Stage V sporulation protein S is a small bacterial protein linked to spore formation. The site considered here is a mostly helical surface, where small glycine and alanine residues lie between larger hydrophobic and polar side chains. The binder is a nanobody of 117 residues, numbered sequentially along the chain rather than by an antibody scheme.

Target sequence: MEVLKVSSKSNPNSVAGALAGVLREKGSAEIQAIGAGALNQAVKAVAIARGFVAPSGMDLICIPAFTDVEIDGEERTAIKLIVEPR

Starting nanobody: QLQLVESGGGLVQAGGSLRLSCTASGSVIIMGWFRQGPGKEREFVAYIVVDNGWTYYADSVKGRFTISRDNAKNTLYLQMNSLKSEDTAVYYCAAFRIRGGRPYYVWGKGTRVTVSS

A model of the two together, with the target as the first chain:
């Protein structure tokens, strides 16, 4: 399972590089973000990755959805971004 | 204006090694190598994420090529070992950066690698 967990402190450039790597290996990727700051970094990373993978012929789409994650034994609602080539 | 200066290409026998280098004149977020063989489309070879040093390789070169970067010199390297005739190509250094909120590539002029059997 390749899930990229993003926080408000994540570097979008680094997330974009990891995202591109997962896409090349698995064909799709999932990013999880809790809260507005984390979501901002996650969306930026997708935007950066779109530019980054374009010379390889990939055109990415991003599908947001709700998901639950466990933090310190407690369930919390997160946004997941499903990323895949179209 | 970002400029990329490549070197290290040449003629080498199959099984041999070459080391390519590329020096960038400004800040970049990802650097990498692409290649274009005779009669083929340009293909991805490898990249390195500047901030954390993570590397990624095309399957065709995994285990034979190593990408690395000297952050102080802003210089990218590609160590190519166990070269095969299918590695013959013009190798392009590429830098990916963001300016004015827009991501874009800067390309080097290319350095030719010929692998003889």
């Amino acid at each position: 399972m390749e899930v990229l967990k993003v926080s408000s402190k994540s570097n979008p450039n680094s997330v974009a590089g990891a995202l591109a790597g997962v896409l090349r290996e698995k064909g799709s990727a999932e990013i999880q973000a809790i809260g507005a700051g984390a979501l901002n970094q996650a969306v930026k990373a997708v935007a950066i990755a779109r530019g980054f993978v374009a010379p390889s012929g990939m055109d990415l789409i991003c599908i947001p959805a709700f998901t639950d994650v466990e933090i310190d034994g407690e369930e919390r609602t997160a946004i997941k971004l499903i990323v895949e080539p179209r | 204006q970002l400029q990329l200066v490549e070197s290290g290409g040449g003629l080498v026998q199959a099984g041999g090694s070459l080391r390519l280098s590329c020096t960038a004149s400004g800040s970049v977020i990802i650097m990498g190598w692409f290649r274009q063989g005779p009669g083929k489309e340009r293909e991805f070879v490898a990249y390195i994420v500047v901030d954390n040093g993570w590397t990624y390789y095309a399957d065709s070169v995994k285990g034979r090529f190593t990408i690395s970067r000297d952050n102080a010199k802003n210089t990218l390297y590609l160590q190519m070992n166990s070269l095969k005739s299918e590695d013959t190509a013009v190798y392009y250094c590429a830098a990916f950066r963001i300016r004015g909120g827009r991501p874009y590539y800067v390309w080097g002029k290319g350095t030719r690698v010929t692998v003889s059997s």

In the starting design, the nanobody's Tyr47 lies against the target helix carrying Gly17 and Gly21, while its Phe96 meets the helix carrying Ile48, Gly51 and Phe52. All structures and effects described here come from a structure prediction model, and real binding may differ. Each variant is made from and compared with the reference, meaning the best design so far. Substitutions are always in the nanobody.

## Variant 1: Ile29 to Tyr

Ile29, which rests against the target's Asn13, becomes tyrosine. Predicted affinity falls, and the model no longer places the nanobody with confidence. The aromatic ring may be too bulky for this spot.

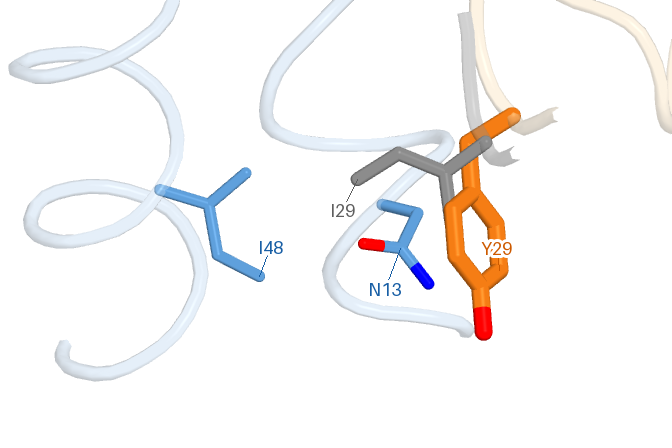
Ile29 to Tyr near the target's Asn13 and Ile48, with the old side chain in gray, the new one in orange and target residues in blue. Only one of the repeated predictions is pictured each time, with dashes for its possible hydrogen bonds; some don't hold up in repeat predictions, and the text doesn't count them.

## Variant 2: Tyr47 to Trp, Val49 to Ala, Pro103 to Asp

Tyr47 hydrogen-bonds to the backbone of the target's Gly17 and Gly21 and lies against Gly17 and Phe52. Val49 touches the target's Ser14 and Gly17, while Pro103 has no steady contact. The combination is computed to be strongly unfavorable, with no reliable binding geometry. Losing the tyrosine hydroxyl is a plausible cause, though the substitutions cannot be judged separately.

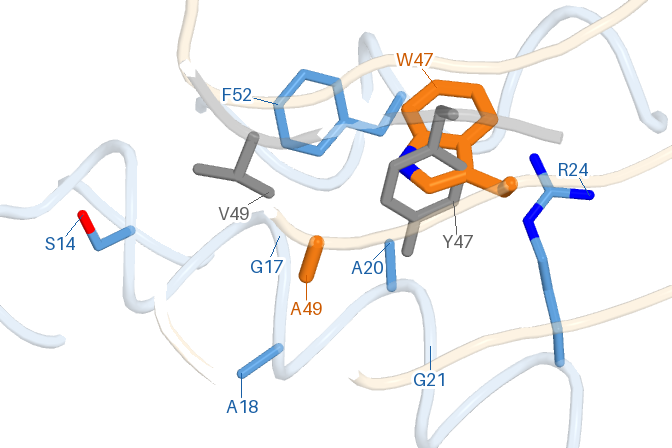
Tyr47 to Trp and Val49 to Ala, with the target's Ser14, Gly17, Gly21 and Phe52.

## Variant 3: Ile29 to Trp, Ile30 to Phe, Phe96 to Trp

Ile29 contacts the target's Asn13, Ile30 its Phe52, and Phe96 its Ile48, Gly51 and Phe52. With all three enlarged, the variant is expected to be a much weaker binder. Its placement is uncertain, perhaps because the added bulk holds the surfaces apart.

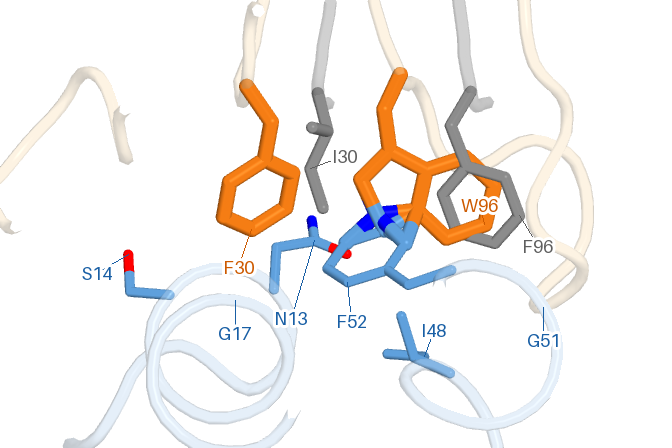
Ile30 to Phe and Phe96 to Trp, with target residues including Ile48, Gly51 and Phe52.

## Variant 4: Val49 to Tyr

Tyrosine replaces the valine lying against the target's Ser14 and Gly17. Predicted affinity falls sharply, and no dependable complex emerges. So close to the helix, there is probably little room for a large ring.

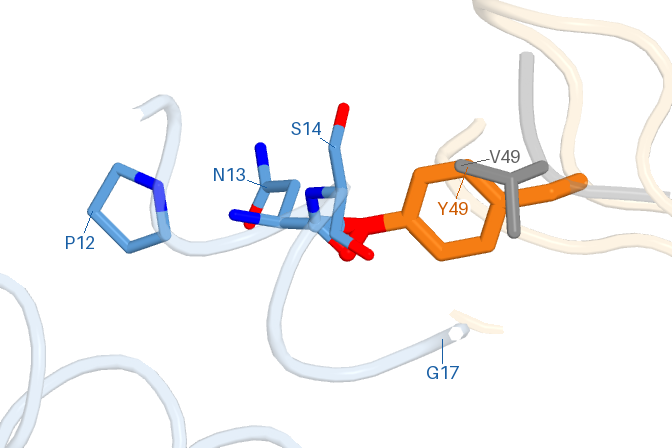
Val49 to Tyr beside the target's Pro12, Asn13, Ser14 and Gly17.

## Variant 5: Phe96 to Ser

Phe96, whose ring covers the target's Ile48, Gly51 and Phe52, becomes serine. This is computed to be highly unfavorable. The model cannot settle on a bound position, likely because serine is too small and polar to cover that hydrophobic patch.

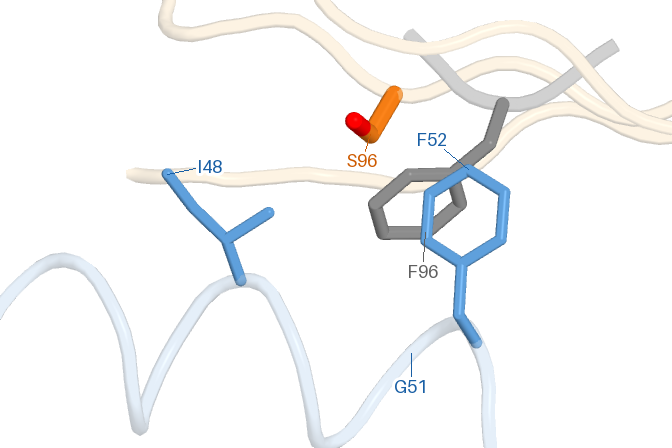
Phe96 to Ser facing the target's Ile48, Gly51 and Phe52.

## Variant 6: Ile30 to Val

Ile30 leans on the target's Phe52, and valine shortens it by one carbon. The result is expected to be a far weaker binder, with no well-defined placement. Reaching Phe52 may require the full isoleucine, although the contacts hardly explain so large an effect.

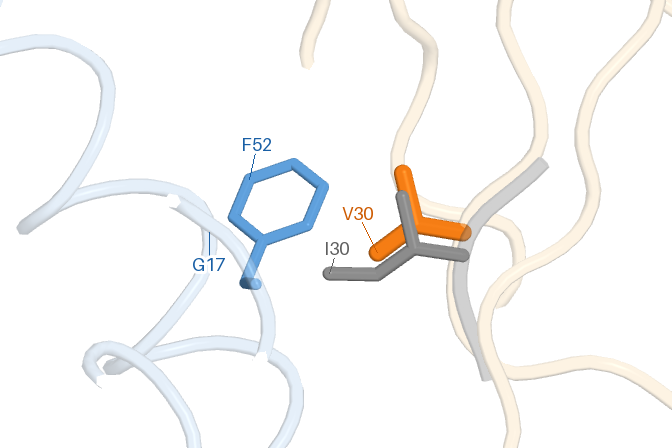
Ile30 to Val near the target's Gly17 and Phe52.

## Variant 7: Phe96 to Tyr

This substitution adds a hydroxyl to the ring that sits against the target's Ile48, Gly51 and Phe52. Predicted affinity rises, and the variant replaces the starting design as the reference.

Tyr96 keeps the same packing and adds hydrogen bonds to the backbone of the target's Ile48 and Phe52. The gain probably comes from anchoring a ring that already fits, with almost no change in its shape.

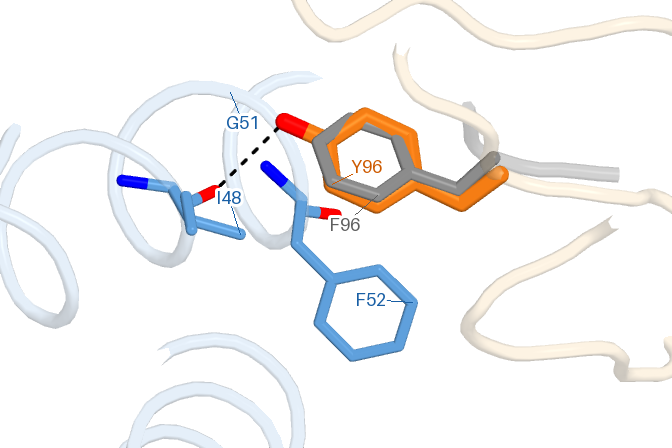
Phe96 to Tyr with the target's Ile48, Gly51 and Phe52.

## Variant 8: Tyr47 to Arg, Asp51 to Glu, Tyr56 to Val

Tyr47 bonds to the target backbone at Gly17 and Gly21, Asp51 hydrogen-bonds to the target's Asn11, and Tyr56 covers its Gly21. Changing them together is computed to be very unfavorable and leaves the binding geometry unresolved. Taking two flat rings off this glycine-bearing helix may be responsible, but the longer acid could also contribute.

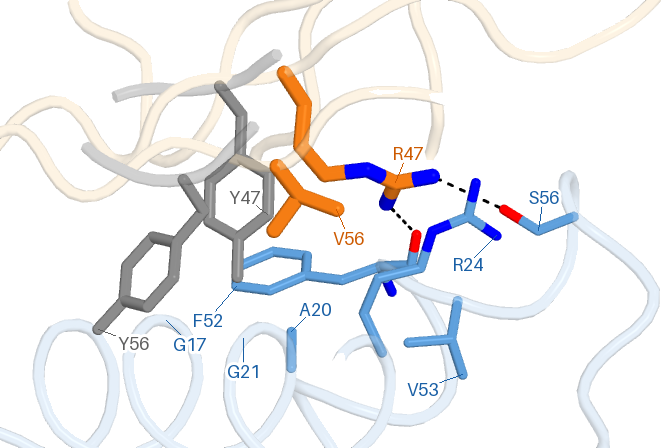
Tyr47 to Arg and Tyr56 to Val, with the target's Gly17, Gly21, Arg24 and Phe52.

## Variant 9: Tyr105 to Thr

Threonine replaces Tyr105, which hydrogen-bonds to the backbone of the target's Phe52 and rests on Phe52 and Pro55. Predicted affinity falls steeply, and the nanobody has no trustworthy placement. This reference seems to depend on contacts that the shorter side chain cannot supply.

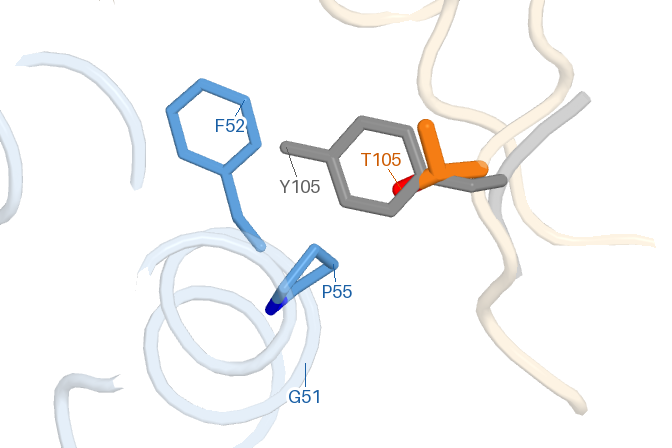
Tyr105 to Thr beside the target's Gly51, Phe52 and Pro55.

## Variant 10: Val28 to Ala, Asn52 to Asp, Trp54 to Lys

Val28 has no steady contact, Asn52 only grazes the target's Ser14, and Trp54 lies on its Ala18. The variant is expected to be a much stronger binder and becomes the reference, carrying all three substitutions forward.

Asp52 now hydrogen-bonds to the target's Ser14, while Ala28 and Lys54 make no lasting contact. Nearby, Asp51 gains a hydrogen bond to the target's Asn13, Tyr56 shifts from the target's Gly21 to Ala18, and Val49 loses touch with Ser14. Carboxylates are good acceptors for serine and asparagine side chains, so a better polar network is a reasonable explanation, but no single substitution can take the credit.

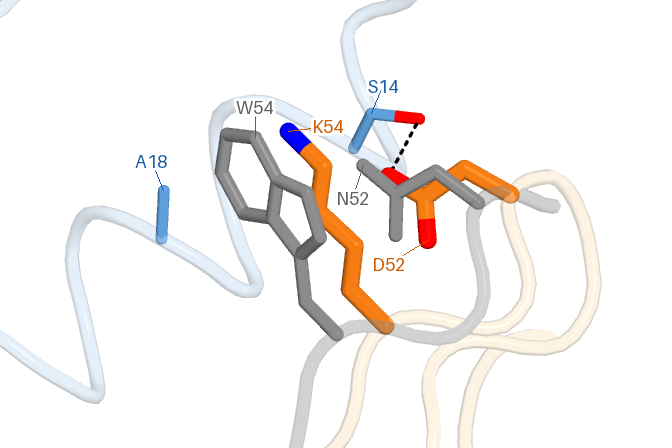
Trp54 to Lys and Asn52 to Asp, with the target's Ser14 and Ala18.

## Variant 11: Tyr47 to Ile

Isoleucine replaces the tyrosine that spans the target's Gly17, Gly21 and Phe52. The substitution is computed to be strongly unfavorable, and no convincing complex forms. Isoleucine is hydrophobic but has neither a ring nor a hydroxyl, which suggests that hydrophobicity alone is not enough here.

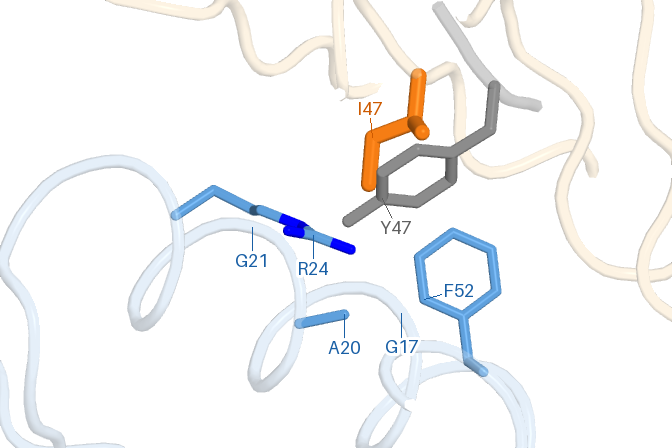
Tyr47 to Ile among the target's Gly17, Ala20, Gly21, Arg24 and Phe52.

## Variant 12: Asp52 to Asn, Tyr56 to Phe, Tyr105 to Arg

Asp52 bonds to the target's Ser14, Tyr56 rests on its Gly17 and Ala18, and Tyr105 engages its Phe52 and Pro55. Predicted affinity falls a long way. The bound arrangement is uncertain, so the effects of the lost negative charge, the missing hydroxyl and the new arginine cannot be untangled.

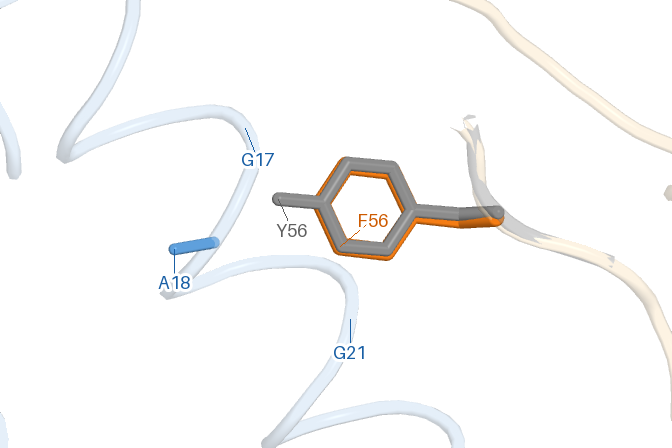
Tyr56 to Phe near the target's Gly17, Ala18 and Gly21, with the variant laid onto the reference's pose.

## Variant 13: Tyr56 to Gln

Tyr56, lying over the target's Gly17 and Ala18, becomes glutamine. A weaker binder is expected. Gln56 touches the target's Gly21 instead, and a flexible polar chain probably covers these small residues less well than a flat ring does.

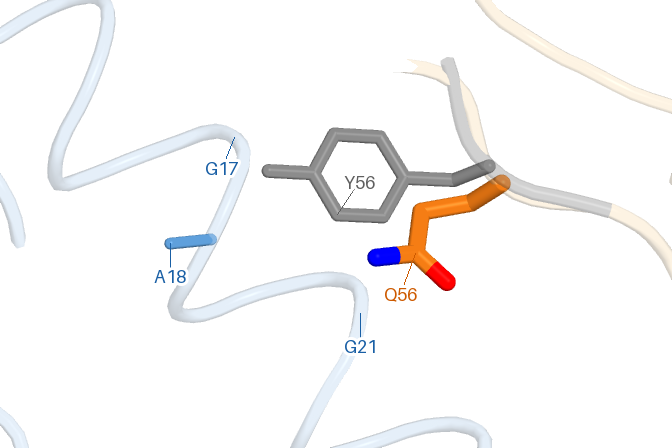
Tyr56 to Gln with the target's Gly17, Ala18 and Gly21.

## Variant 14: Tyr105 to Thr

Threonine again replaces Tyr105, which still bonds to the backbone of the target's Phe52 and contacts Phe52 and Pro55. The substitution is computed to be favorable, and this variant becomes the reference.

Thr105 only brushes the target's Pro55, and the nanobody's Asp59 comes near the like-charged Glu25 of the target. Neither change explains the gain. Variant 9 differs from this one only by the substitutions of variant 10, so those may secure the interface enough to make the tyrosine dispensable.

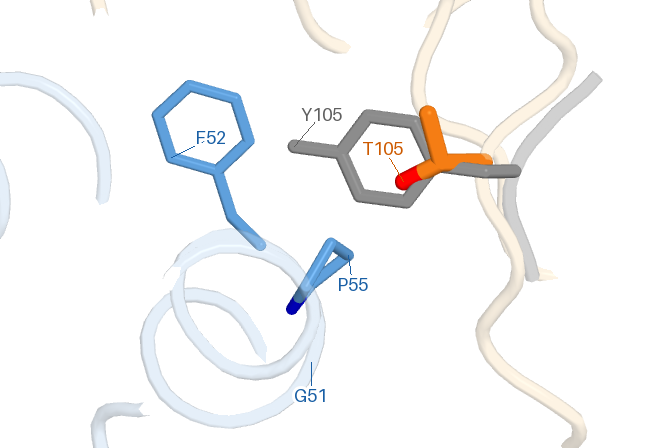
Tyr105 to Thr near the target's Gly51, Phe52 and Pro55.

## Variant 15: Tyr47 to Leu, Asp51 to Asn, Pro103 to Val

Tyr47 holds the target backbone at Gly17 and Gly21, Asp51 bonds to the target's Asn11 and Asn13, and Pro103 now sits against its Gly51. Predicted affinity falls markedly, with no clear docking position. Leucine lacks the same ring and hydroxyl as isoleucine in variant 11, which could account for the loss, though the other substitutions may add to it.

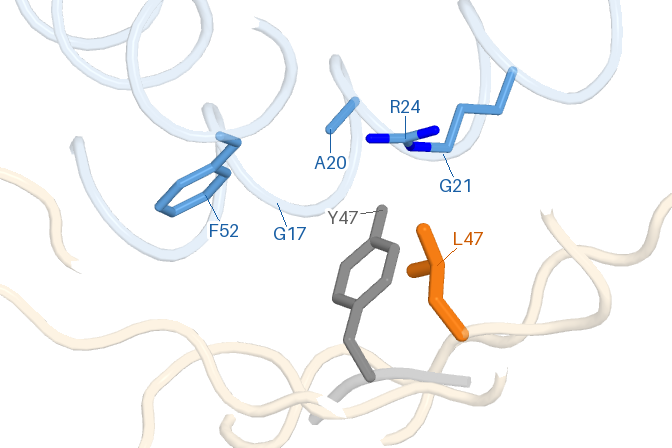
Tyr47 to Leu with the target's Gly17, Ala20, Gly21, Arg24 and Phe52.

## Variant 16: Tyr96 to Trp

Tyr96 covers the target's Ile48, Gly51 and Phe52 and bonds to the backbone of Ile48 and Phe52. With tryptophan there, the nanobody is expected to be a much weaker binder.

Trp96 bonds to the backbone of the target's Gly51 instead and packs only against Phe52. The nanobody's Asp59 is no longer close to the target's Glu25, but any relief is outweighed. The larger ring apparently cannot sit where tyrosine does, and gives up the hold on Ile48.

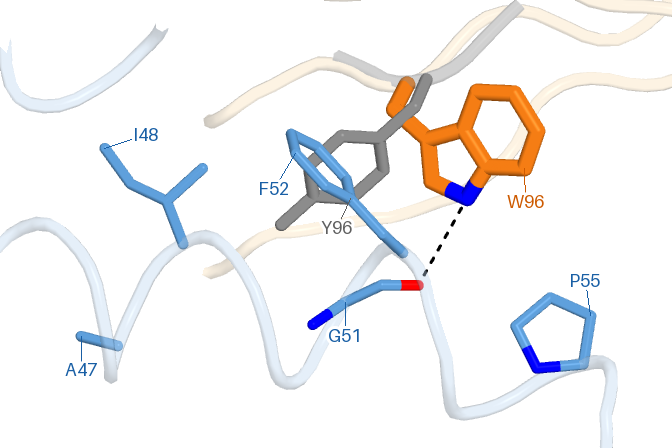
Tyr96 to Trp among the target's Ala47, Ile48, Gly51, Phe52 and Pro55.

## Variant 17: Ile29 to Leu, Tyr96 to Phe, Thr105 to Asp

Ile29 touches the target's Asn13, Tyr96 bonds to its backbone at Ile48 and Phe52, and Thr105 skims its Pro55. The set is computed to be highly unfavorable, and the model finds no secure fit. Removing the hydroxyl added in variant 7 probably contributes, while the roles of leucine and aspartate remain unknown.

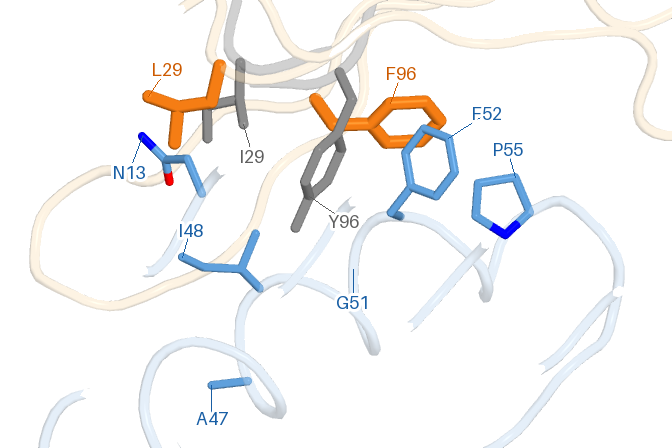
Tyr96 to Phe and Ile29 to Leu, with the target's Asn13, Ile48, Gly51 and Phe52.

## Variant 18: Ile30 to Asn, Tyr47 to Arg, Tyr96 to Trp

All three original residues touch the target's Phe52, and both tyrosines also bond to the target backbone. Predicted affinity falls heavily, leaving the complex poorly defined. Disrupted packing around Phe52 is a likely reason, in keeping with the single substitutions at these positions.

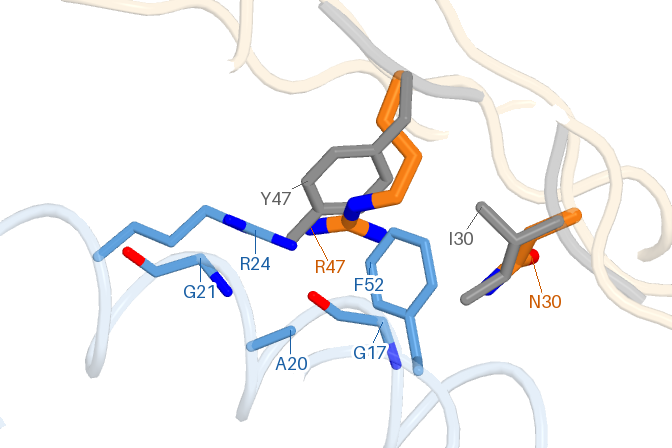
Tyr47 to Arg and Ile30 to Asn near the target's Gly17, Gly21 and Phe52, with the variant laid onto the reference's pose.

## Variant 19: Asp52 to His

Histidine replaces the aspartate that hydrogen-bonds to the target's Ser14. The variant is expected to be a far weaker binder and cannot be placed reliably. A bulkier, mostly neutral ring may fit poorly where a compact carboxylate meets the serine.

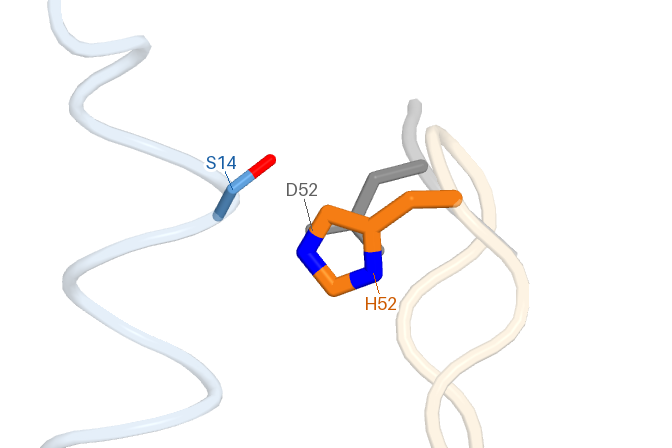
Asp52 to His beside the target's Ser14.

## What this target wants from a binder

The best design overall is variant 14, with a confidently modelled interface and predicted affinity far above that of the start. It carries Val28 to Ala, Asn52 to Asp, Trp54 to Lys, Phe96 to Tyr and Tyr105 to Thr.

Final nanobody: QLQLVESGGGLVQAGGSLRLSCTASGSAIIMGWFRQGPGKEREFVAYIVVDDGKTYYADSVKGRFTISRDNAKNTLYLQMNSLKSEDTAVYYCAAYRIRGGRPYTVWGKGTRVTVSS

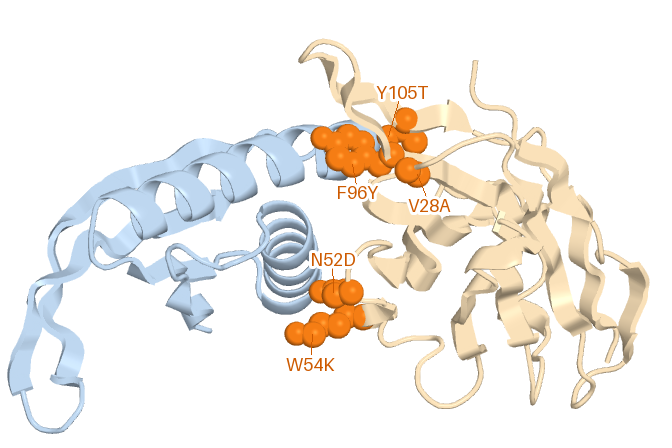
The whole final complex, with the target in pale blue, the nanobody in pale orange and side chains that differ from the start as orange spheres.

The predictions favor tyrosines at nanobody positions 47 and 96. Each lays a ring against a helix where glycine leaves the backbone accessible, and hydrogen-bonds to that backbone. Together with the nanobody's Ile30, they also gather around the target's Phe52. At position 56, tyrosine is preferred to glutamine for covering the target's Gly17 and Ala18.

At the polar end of the site, the favored design uses short acidic side chains, with Asp51 meeting the target's Asn11 and Asn13 and Asp52 meeting its Ser14. Elsewhere, Phe44 rests on the target's Arg24, Ile98 on its Ile48 and Pro103 on its Gly51, while Lys62 forms a salt bridge with its Glu25. Of these positions, only 52 is tested on its own.

The predictions argue against large rings at nanobody positions 29 and 49, shortening Ile30, replacing Tyr47, histidine at 52, and either serine or tryptophan at 96. Position 105 depends on its surroundings: threonine is computed to be very unfavorable in one reference and favorable in another, so a rejected substitution can deserve a second look once the rest of the interface has changed.